Client: How does a small protein grip a surface that mixes a strand's backbone, greasy side chains and many positive charges? My target is a bacterial asymmetrical bis(5'-nucleosyl)-tetraphosphatase.

Target sequence: MNLKPISKPNPKPITPRKAHTPLIRVKQKSVGAVIFNANNDVLIMYSARNKYWEFPKGKVEAGERELDTLKREMFEETGIKRFRLQPNFREFLYYTFRVGNQLIQKVVVYYLFKTGSKVVVSNEHKDYKWVPIEDVPHYLKHVNQRDLLRRVKIFLQRNPL

Starting minibinder, 63 residues: EDIDDDDDGSIFFIFISSNGTISVYGSDADDDEVEAIKRLFELALKRGVSPEEVFDILMDYLE

Computed backbone of the complex, before any changes:
């Protein structure tokens, strides 16, 4: 018999919730998109307030369906009104973060589309760039955005634009 | 909403495709935690439990 003795310390206890004032849970949903132009370059957006590049997204407002939010937010963020949505690409990113005493439970639903429209950014604190897909990871600070791009590349192997 | 996406404040991220494919990753989560979360989502989705319901349950546990 060669059972592993308790040669390592006691197993780490599962970390309980911190014993402090409970956080207020707040649910938040956004809709975003990975967007290609006619040259198959990818759109990324920059916010001077946050100082990083990401795919465009925006919060769902009361009474909106996902596609209503998609249309409104893409117009507000990028000026794009017309696009050809890729069927069957709908990816969900779930995560949490804290704002003061609130724990935000966030979901972002990502779509994939192609557009012939030009981008118009009306917010002076934002910018944009069209980037060849191979170069996009170079701009993306956050691992969740790089993972989204990886999922898009896999999807496109079976579903060319 | 530019300020509200802070990766540094989250243990894990969960991607779910429309076809049910799930990825889980995290900055500080160990491999066992990642696999457990992935399996929880897989089993629940097979039972018709929405991803939102599974996420709520996970957050109750982490509170």
């Amino acid at each position: 018999m060669n059972l592993k003795p308790i040669s390592k310390p006691n197993p780490k206890p599962i970390t309980p919730r911190k014993a402090h004032t409970p956080l207020i849970r707040v649910k938040q949903k956004s809709v975003g998109a990975v967007i290609f132009n006619a040259n198959n370059d990818v759109l990324i957006m920059y916010s001077a307030r946050n100082k990083y590049w990401e795919f465009p997204k925006g919060k769902v407002e009361a009474g909106e369906r996902e596609l209503d939010t998609l249309k409104r937010e893409m117009f507000e963020e990028t000026g794009i009104k017309r696009f050809r949505l890729q069927p069957n690409f709908r990816e969900f990113l779930y995560y949490t973060f804290r704002v003061g005493n609130q724990l935000i439970q966030k979901v972002v639903v990502y779509y994939l589309f192609k557009t012939g429209s030009k981008v118009v950014v009306s917010n002076e604190h934002k910018d944009y760039k069209w980037v060849p897909i191979e170069d996009v990871p170079h701009y993306l600070k956050h691992v969740n955005q790089r993972d989204l791009l990886r999922r898009v590349k896999i999807f496109l192997q079976r579903n060319p634009l | 909403e530019d300020i509200d996406d802070d990766d540094d404040g989250s243990i894990f991220f969960i991607f779910i495709s429309s076809n049910g494919t799930i990825s889980v990753y995290g900055s500080d989560a160990d491999d066992d935690e990642v696999e457990a979360i992935k399996r929880l989502f897989e089993l629940a989705l097979k039972r018709g439990v929405s991803p939102e319901e599974v996420f709520d349950i996970l957050m109750d546990y982490l509170e």

Consultant: It has to pair backbone groups, cover nonpolar patches and find partners for any charge it buries. Every structure and binding verdict here is computed, not measured. Each round makes replacements in the binder and compares the result with the reference, the best design so far.

Client: Take F13->W/D60->E. Binder F13 rests on target L93, Y95 and N144, and binder D60 forms a salt bridge with target R25. True or false: this pair would favor binding.

Consultant: False; predicted binding is about the same, so the starting design remains the reference. W13 adds target V143 and D147, while binder Y25 stops packing on D147, and E60 keeps the bridge. The larger ring may simply take over a neighbor's surface.

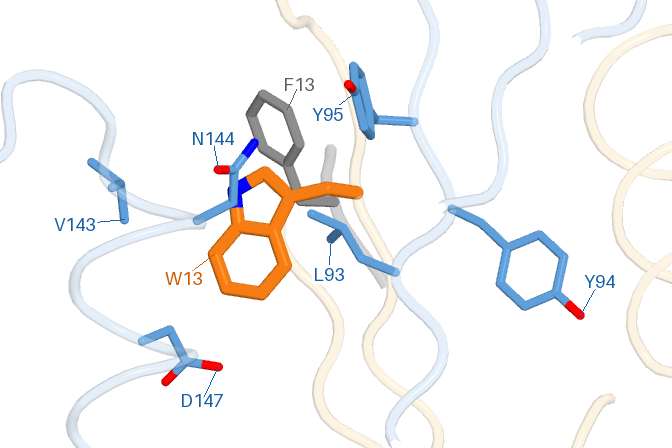
F13->W beside target L93, Y94, Y95, V143, N144 and D147, with the old side chain gray, the new one orange and target residues blue. In every panel, a dashed line is a polar contact in that particular model; the text follows the consensus of the predictions, so the two can differ.

Client: Binder D5, in the acidic opening loop, only grazes target Y52, Y95, F97 and H142. Is the D5->E version a better binder?

Consultant: Yes, it is predicted to be better and becomes the reference. E5 still only brushes target F97 and H142, so its contacts don't explain the gain. Perhaps the longer acid lets the loop settle differently among nearby lysines.

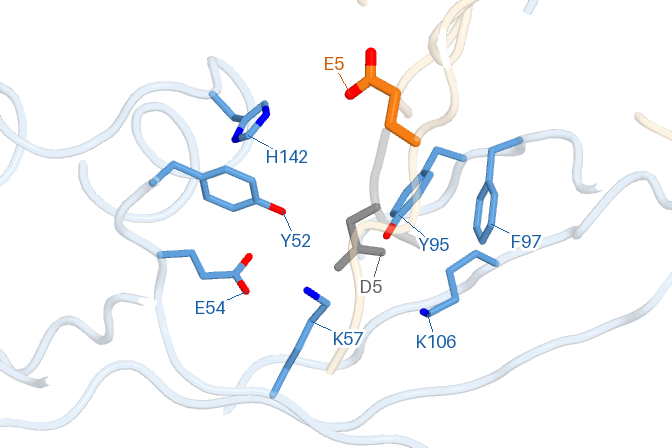
D5->E with target Y52, E54, K57, Y95, F97, K106 and H142.

Client: Would you expect D60->N, on the second helix, to help engagement? It removes the acid paired with target R25.

Consultant: No, modelled engagement seems unaffected, and D60 stays. N60 hydrogen-bonds to the same arginine, so a neutral polar partner apparently serves about as well as a charged one.

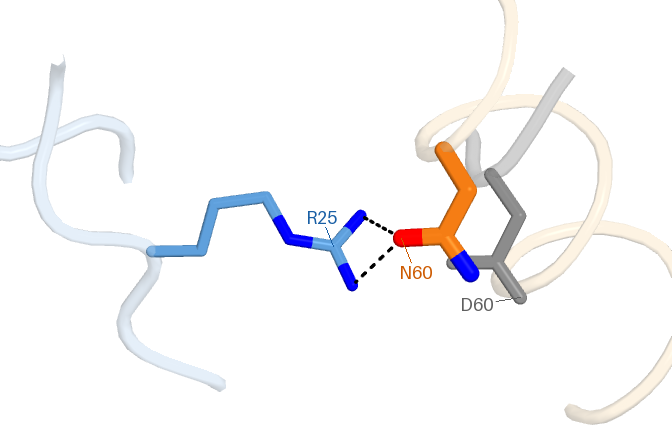
D60->N with target R25.

Client: In the reference, loop residue D4 forms salt bridges with target K57 and K106, hydrogen-bonds to Y95 and lies against Y95 and F97. Does D4->P improve recognition?

Consultant: No; predicted recognition is about level, and D4 stays. Proline only skims the target, but binder D2 picks up a bridge to target K57, and binder E1's backbone bonds to target K106. Neighbors in the loop seem able to compensate.

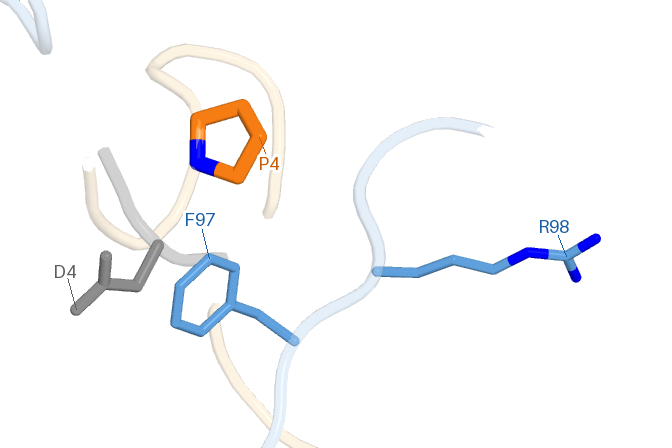
D4->P near target F97 and R98, with the old binder laid onto the new pose.

Client: I need a binder at least as good as the reference. Binder P51, in the second helix, sits against target Y94. Does P51->V clear that bar?

Consultant: No, it falls short in the predictions. Valine still touches Y94, and binder E52 even gains a hydrogen bond to it, so the contacts offer no clear cause. Proline often suits the start of a helix, and its rigid ring may help position this one.

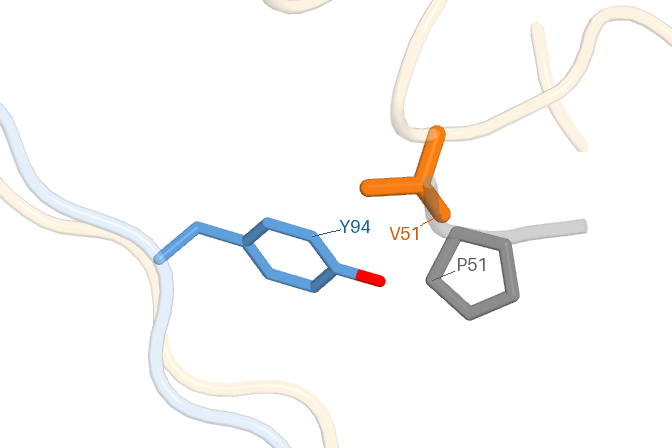
P51->V with target Y94.

Client: Binder F12, on the first strand, makes only glancing contact with target Y94 and Y95. Does F12->L hurt binding?

Consultant: Yes, it hurts predicted binding. Leucine is similarly peripheral, brushing those tyrosines and target T96. I suspect the aromatic ring supports the binder's own packing, though the interface contacts cannot establish that.

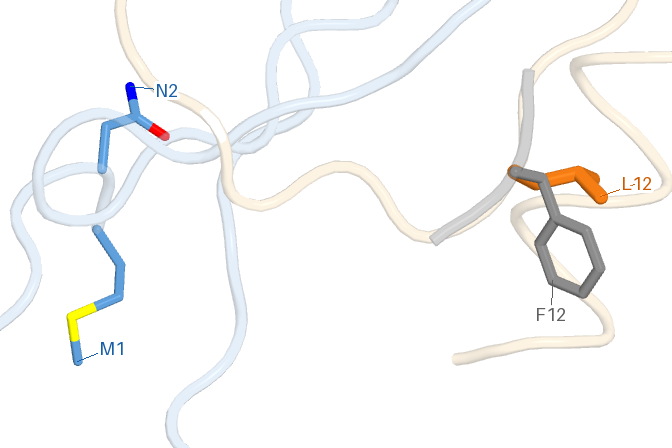
F12->L with target M1 and N2.

Client: Binder E1, at the tip of the opening loop, leans on target K59. True or false: E1->P would favor binding.

Consultant: False; it is expected to disfavor binding. P1 leaves K59 and merely grazes target E54 and K57. A flexible acid plausibly suits this lysine-rich spot better than a short, uncharged ring.

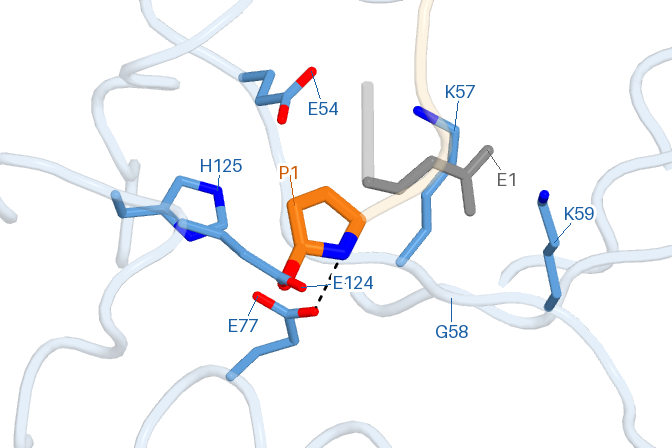
E1->P with target E54, K57, G58, K59, E77, E124 and H125.

Client: Binder I16, on the first strand, pairs its backbone with target F92 and packs against Y94. Does I16->L make a better binder?

Consultant: No, a poorer one by prediction. Leucine keeps both interactions, while binder S17 loses its hydrogen bond to target R151 and binder Y25 leaves target N144. Isoleucine branches next to the backbone and favors strands, so it may hold this segment in better shape.

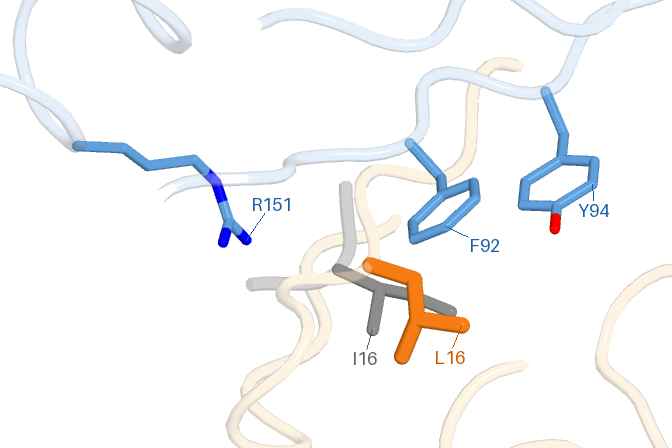
I16->L with target F92, Y94 and R151.

Client: Back to binder F12 and its light touch on target Y94 and Y95. Would you expect F12->K to help engagement?

Consultant: No, it should hinder it, and the model finds no dependable arrangement for the complex, so there are no new contacts to interpret. With leucine also faring worse, a structural role for the ring remains plausible.

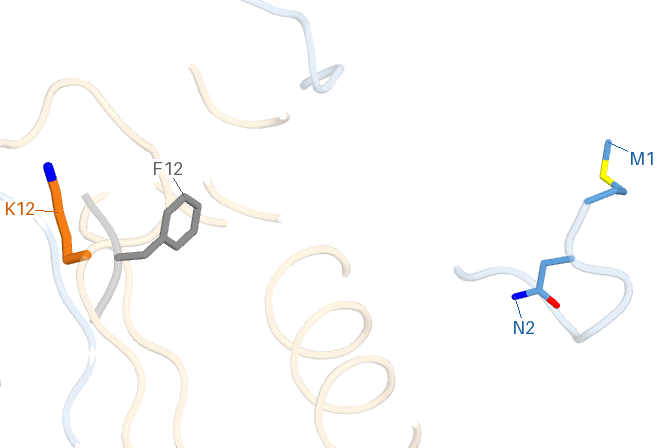
F12->K with target M1 and N2.

Client: Consider I11->Q/F13->Y/I14->T. Loop residue I11 has no steady target partner. On the strand, F13 covers target L93 and Y95, while I14 packs on Y94 and pairs with its backbone. Does recognition improve?

Consultant: No; computed recognition is about the same, so none is kept. Q11 remains unengaged. Y13 trades target Y95 for V143, N144 and D147, hydrogen-bonding to the last. T14 keeps the backbone pairing but loses the packing. Gains and losses may cancel, though the three cannot be judged separately.

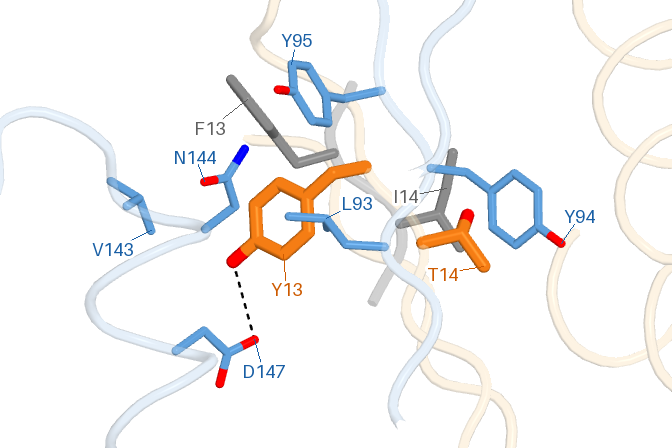
F13->Y/I14->T with target L93, Y94, Y95, V143, N144 and D147.

Client: Loop residue D7 has no lasting target contact in the reference, and E52, on the second helix, just brushes target F92 and Y94. Does D7->L/E52->D at least match the reference?

Consultant: Yes, and it is predicted to surpass it, so both are carried forward. L7 nestles against target Y95 and H142, and D52 hydrogen-bonds to Y94 through both backbone and side chain. Binder E1 also gains bonds to target K57 and E77. Leucine suits aromatic rings and the shorter acid may fit more snugly, but neither earns the credit alone.

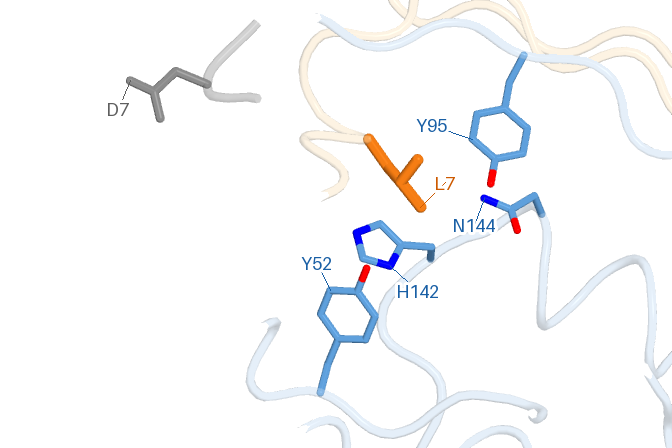
D7->L near target Y52, Y95, H142 and N144, with the old binder laid onto the new pose.

Client: The binder's end residue, E63, now only skims target R17 and R25. Does E63->Q hurt binding?

Consultant: No, predicted binding is essentially unchanged, and E63 stays. Glutamine makes equally faint contact, with target L23 and R25, suggesting that the charge contributes little here.

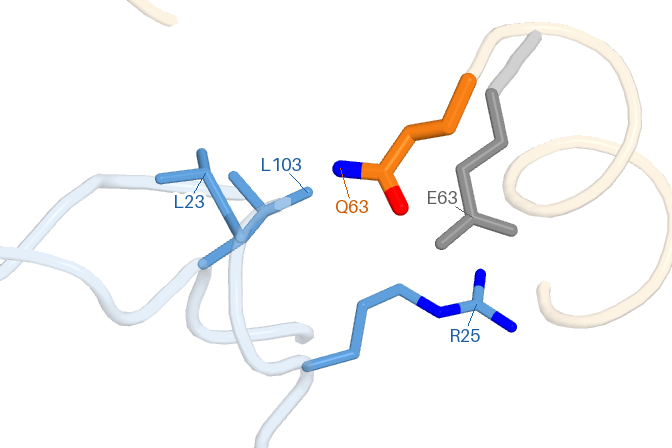
E63->Q with target L23, R25 and L103.

Client: Now S18->Q/Y25->R/D32->E. Loop residue S18 hydrogen-bonds to the backbones of target N88 and R90. Y25, on the second strand, packs on and hydrogen-bonds to target D147. D32, on the first helix, touches target K12. True or false: these would favor binding.

Consultant: True, according to the prediction, and all three join the reference. Q18 loses the N88 bond but keeps the backbone pairing with R90 and now lies against it. Binder R25 packs on target V143 and D147 and forms a salt bridge with D147, while E32 has no steady partner. The new charge pair is an attractive explanation, but no variant isolates it.

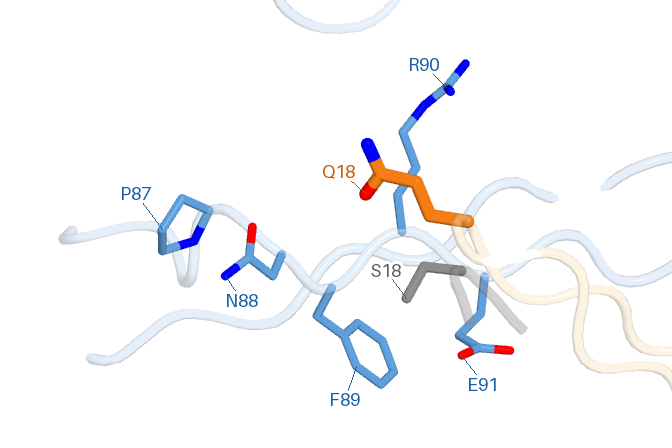
S18->Q with target P87, N88, F89, R90 and E91.

Client: Binder E63 still hardly reaches target R25. Is the E63->M version a better binder?

Consultant: Yes, it is computed to be better and becomes the reference. M63 packs on target R17 and L103, and its backbone bonds to K18. Binder D28 and E33 also gain contacts along target I14, T15 and R17. Since glutamine made little difference, the benefit probably comes from adding a nonpolar side chain rather than from removing the charge.

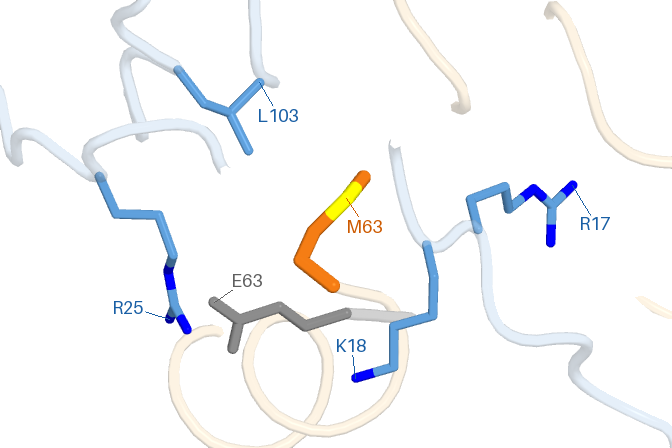
E63->M with target R17, K18, R25 and L103.

Client: Binder R47, on the first helix, makes no consistent contact with the target. Would you expect R47->Q to help engagement?

Consultant: No, modelled engagement seems unaffected, and R47 stays. Glutamine finds no partner either. Binder M63 loses its contacts with target R17 and K18 at no evident cost, so those particular contacts may be dispensable.

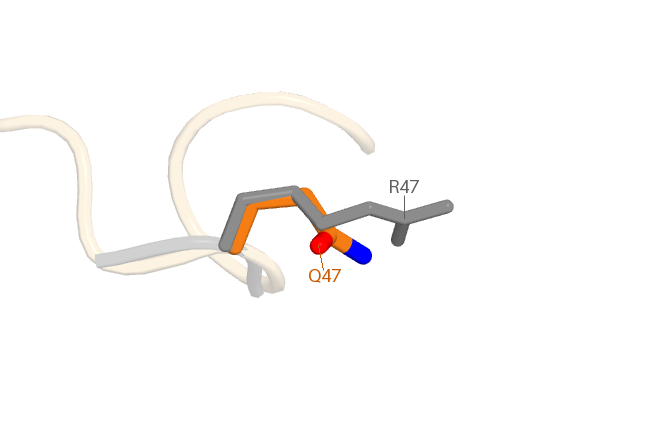
R47->Q, with no target residue close enough to be drawn.

Client: Binder I37, also on the first helix, packs against target I14. Does I37->L improve recognition?

Consultant: No, predicted recognition worsens. Leucine no longer holds that contact, and binder D28 and E33 lose their bonds to target T15 and R17. Isoleucine's shape probably helps seat this target loop, keeping the neighboring polar groups aligned.

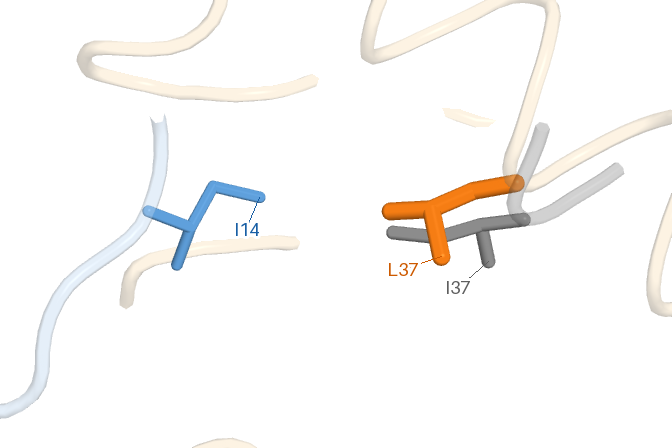
I37->L with target I14.

Client: Which design comes out best overall?

Consultant: The one carrying D5->E/D7->L/S18->Q/Y25->R/D32->E/E52->D/E63->M. It is predicted to bind far better than the starting design, with a confidently modelled interface.

Final sequence: EDIDEDLDGSIFFIFISQNGTISVRGSDADDEEVEAIKRLFELALKRGVSPDEVFDILMDYLM

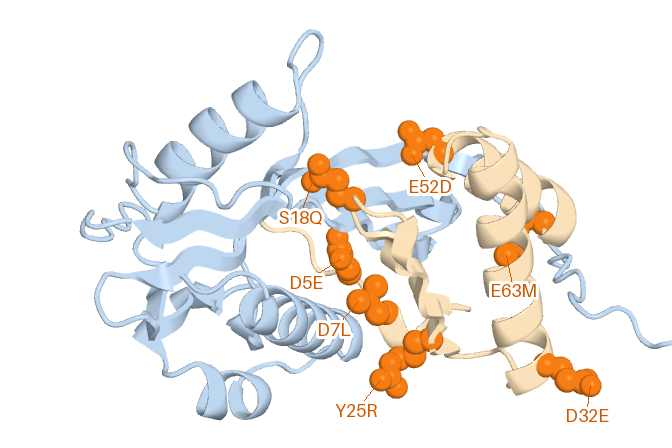
The whole final complex, with the target pale blue, the binder pale orange and side chains that differ from the start as orange spheres.

Client: So what does this target want from a binder?

Consultant: The predictions favor a strand whose backbone pairs with target F92 and Y94, through binder I16 and I14. Beside it, an aromatic residue at binder 13, together with F15, covers target L93 and the helix around N144. Binder P51, D52 and F55 surround target Y94.

At the edges, the favored design puts acids at binder 1 and 5 near target K57 and K106, leucine at 7 against target Y95 and H142, and arginine at 25 opposite target D147, although those last two arrive with other replacements. It also has methionine at 63 by target L103 and isoleucine at 37 on target I14. Charge appears optional at binder 4, 47 and 60.

The predictions argue against proline at binder 1, valine at 51, and leucine or lysine in place of F12. They also disfavor leucine for isoleucine at 16 or 37, where shape seems to matter as much as greasiness.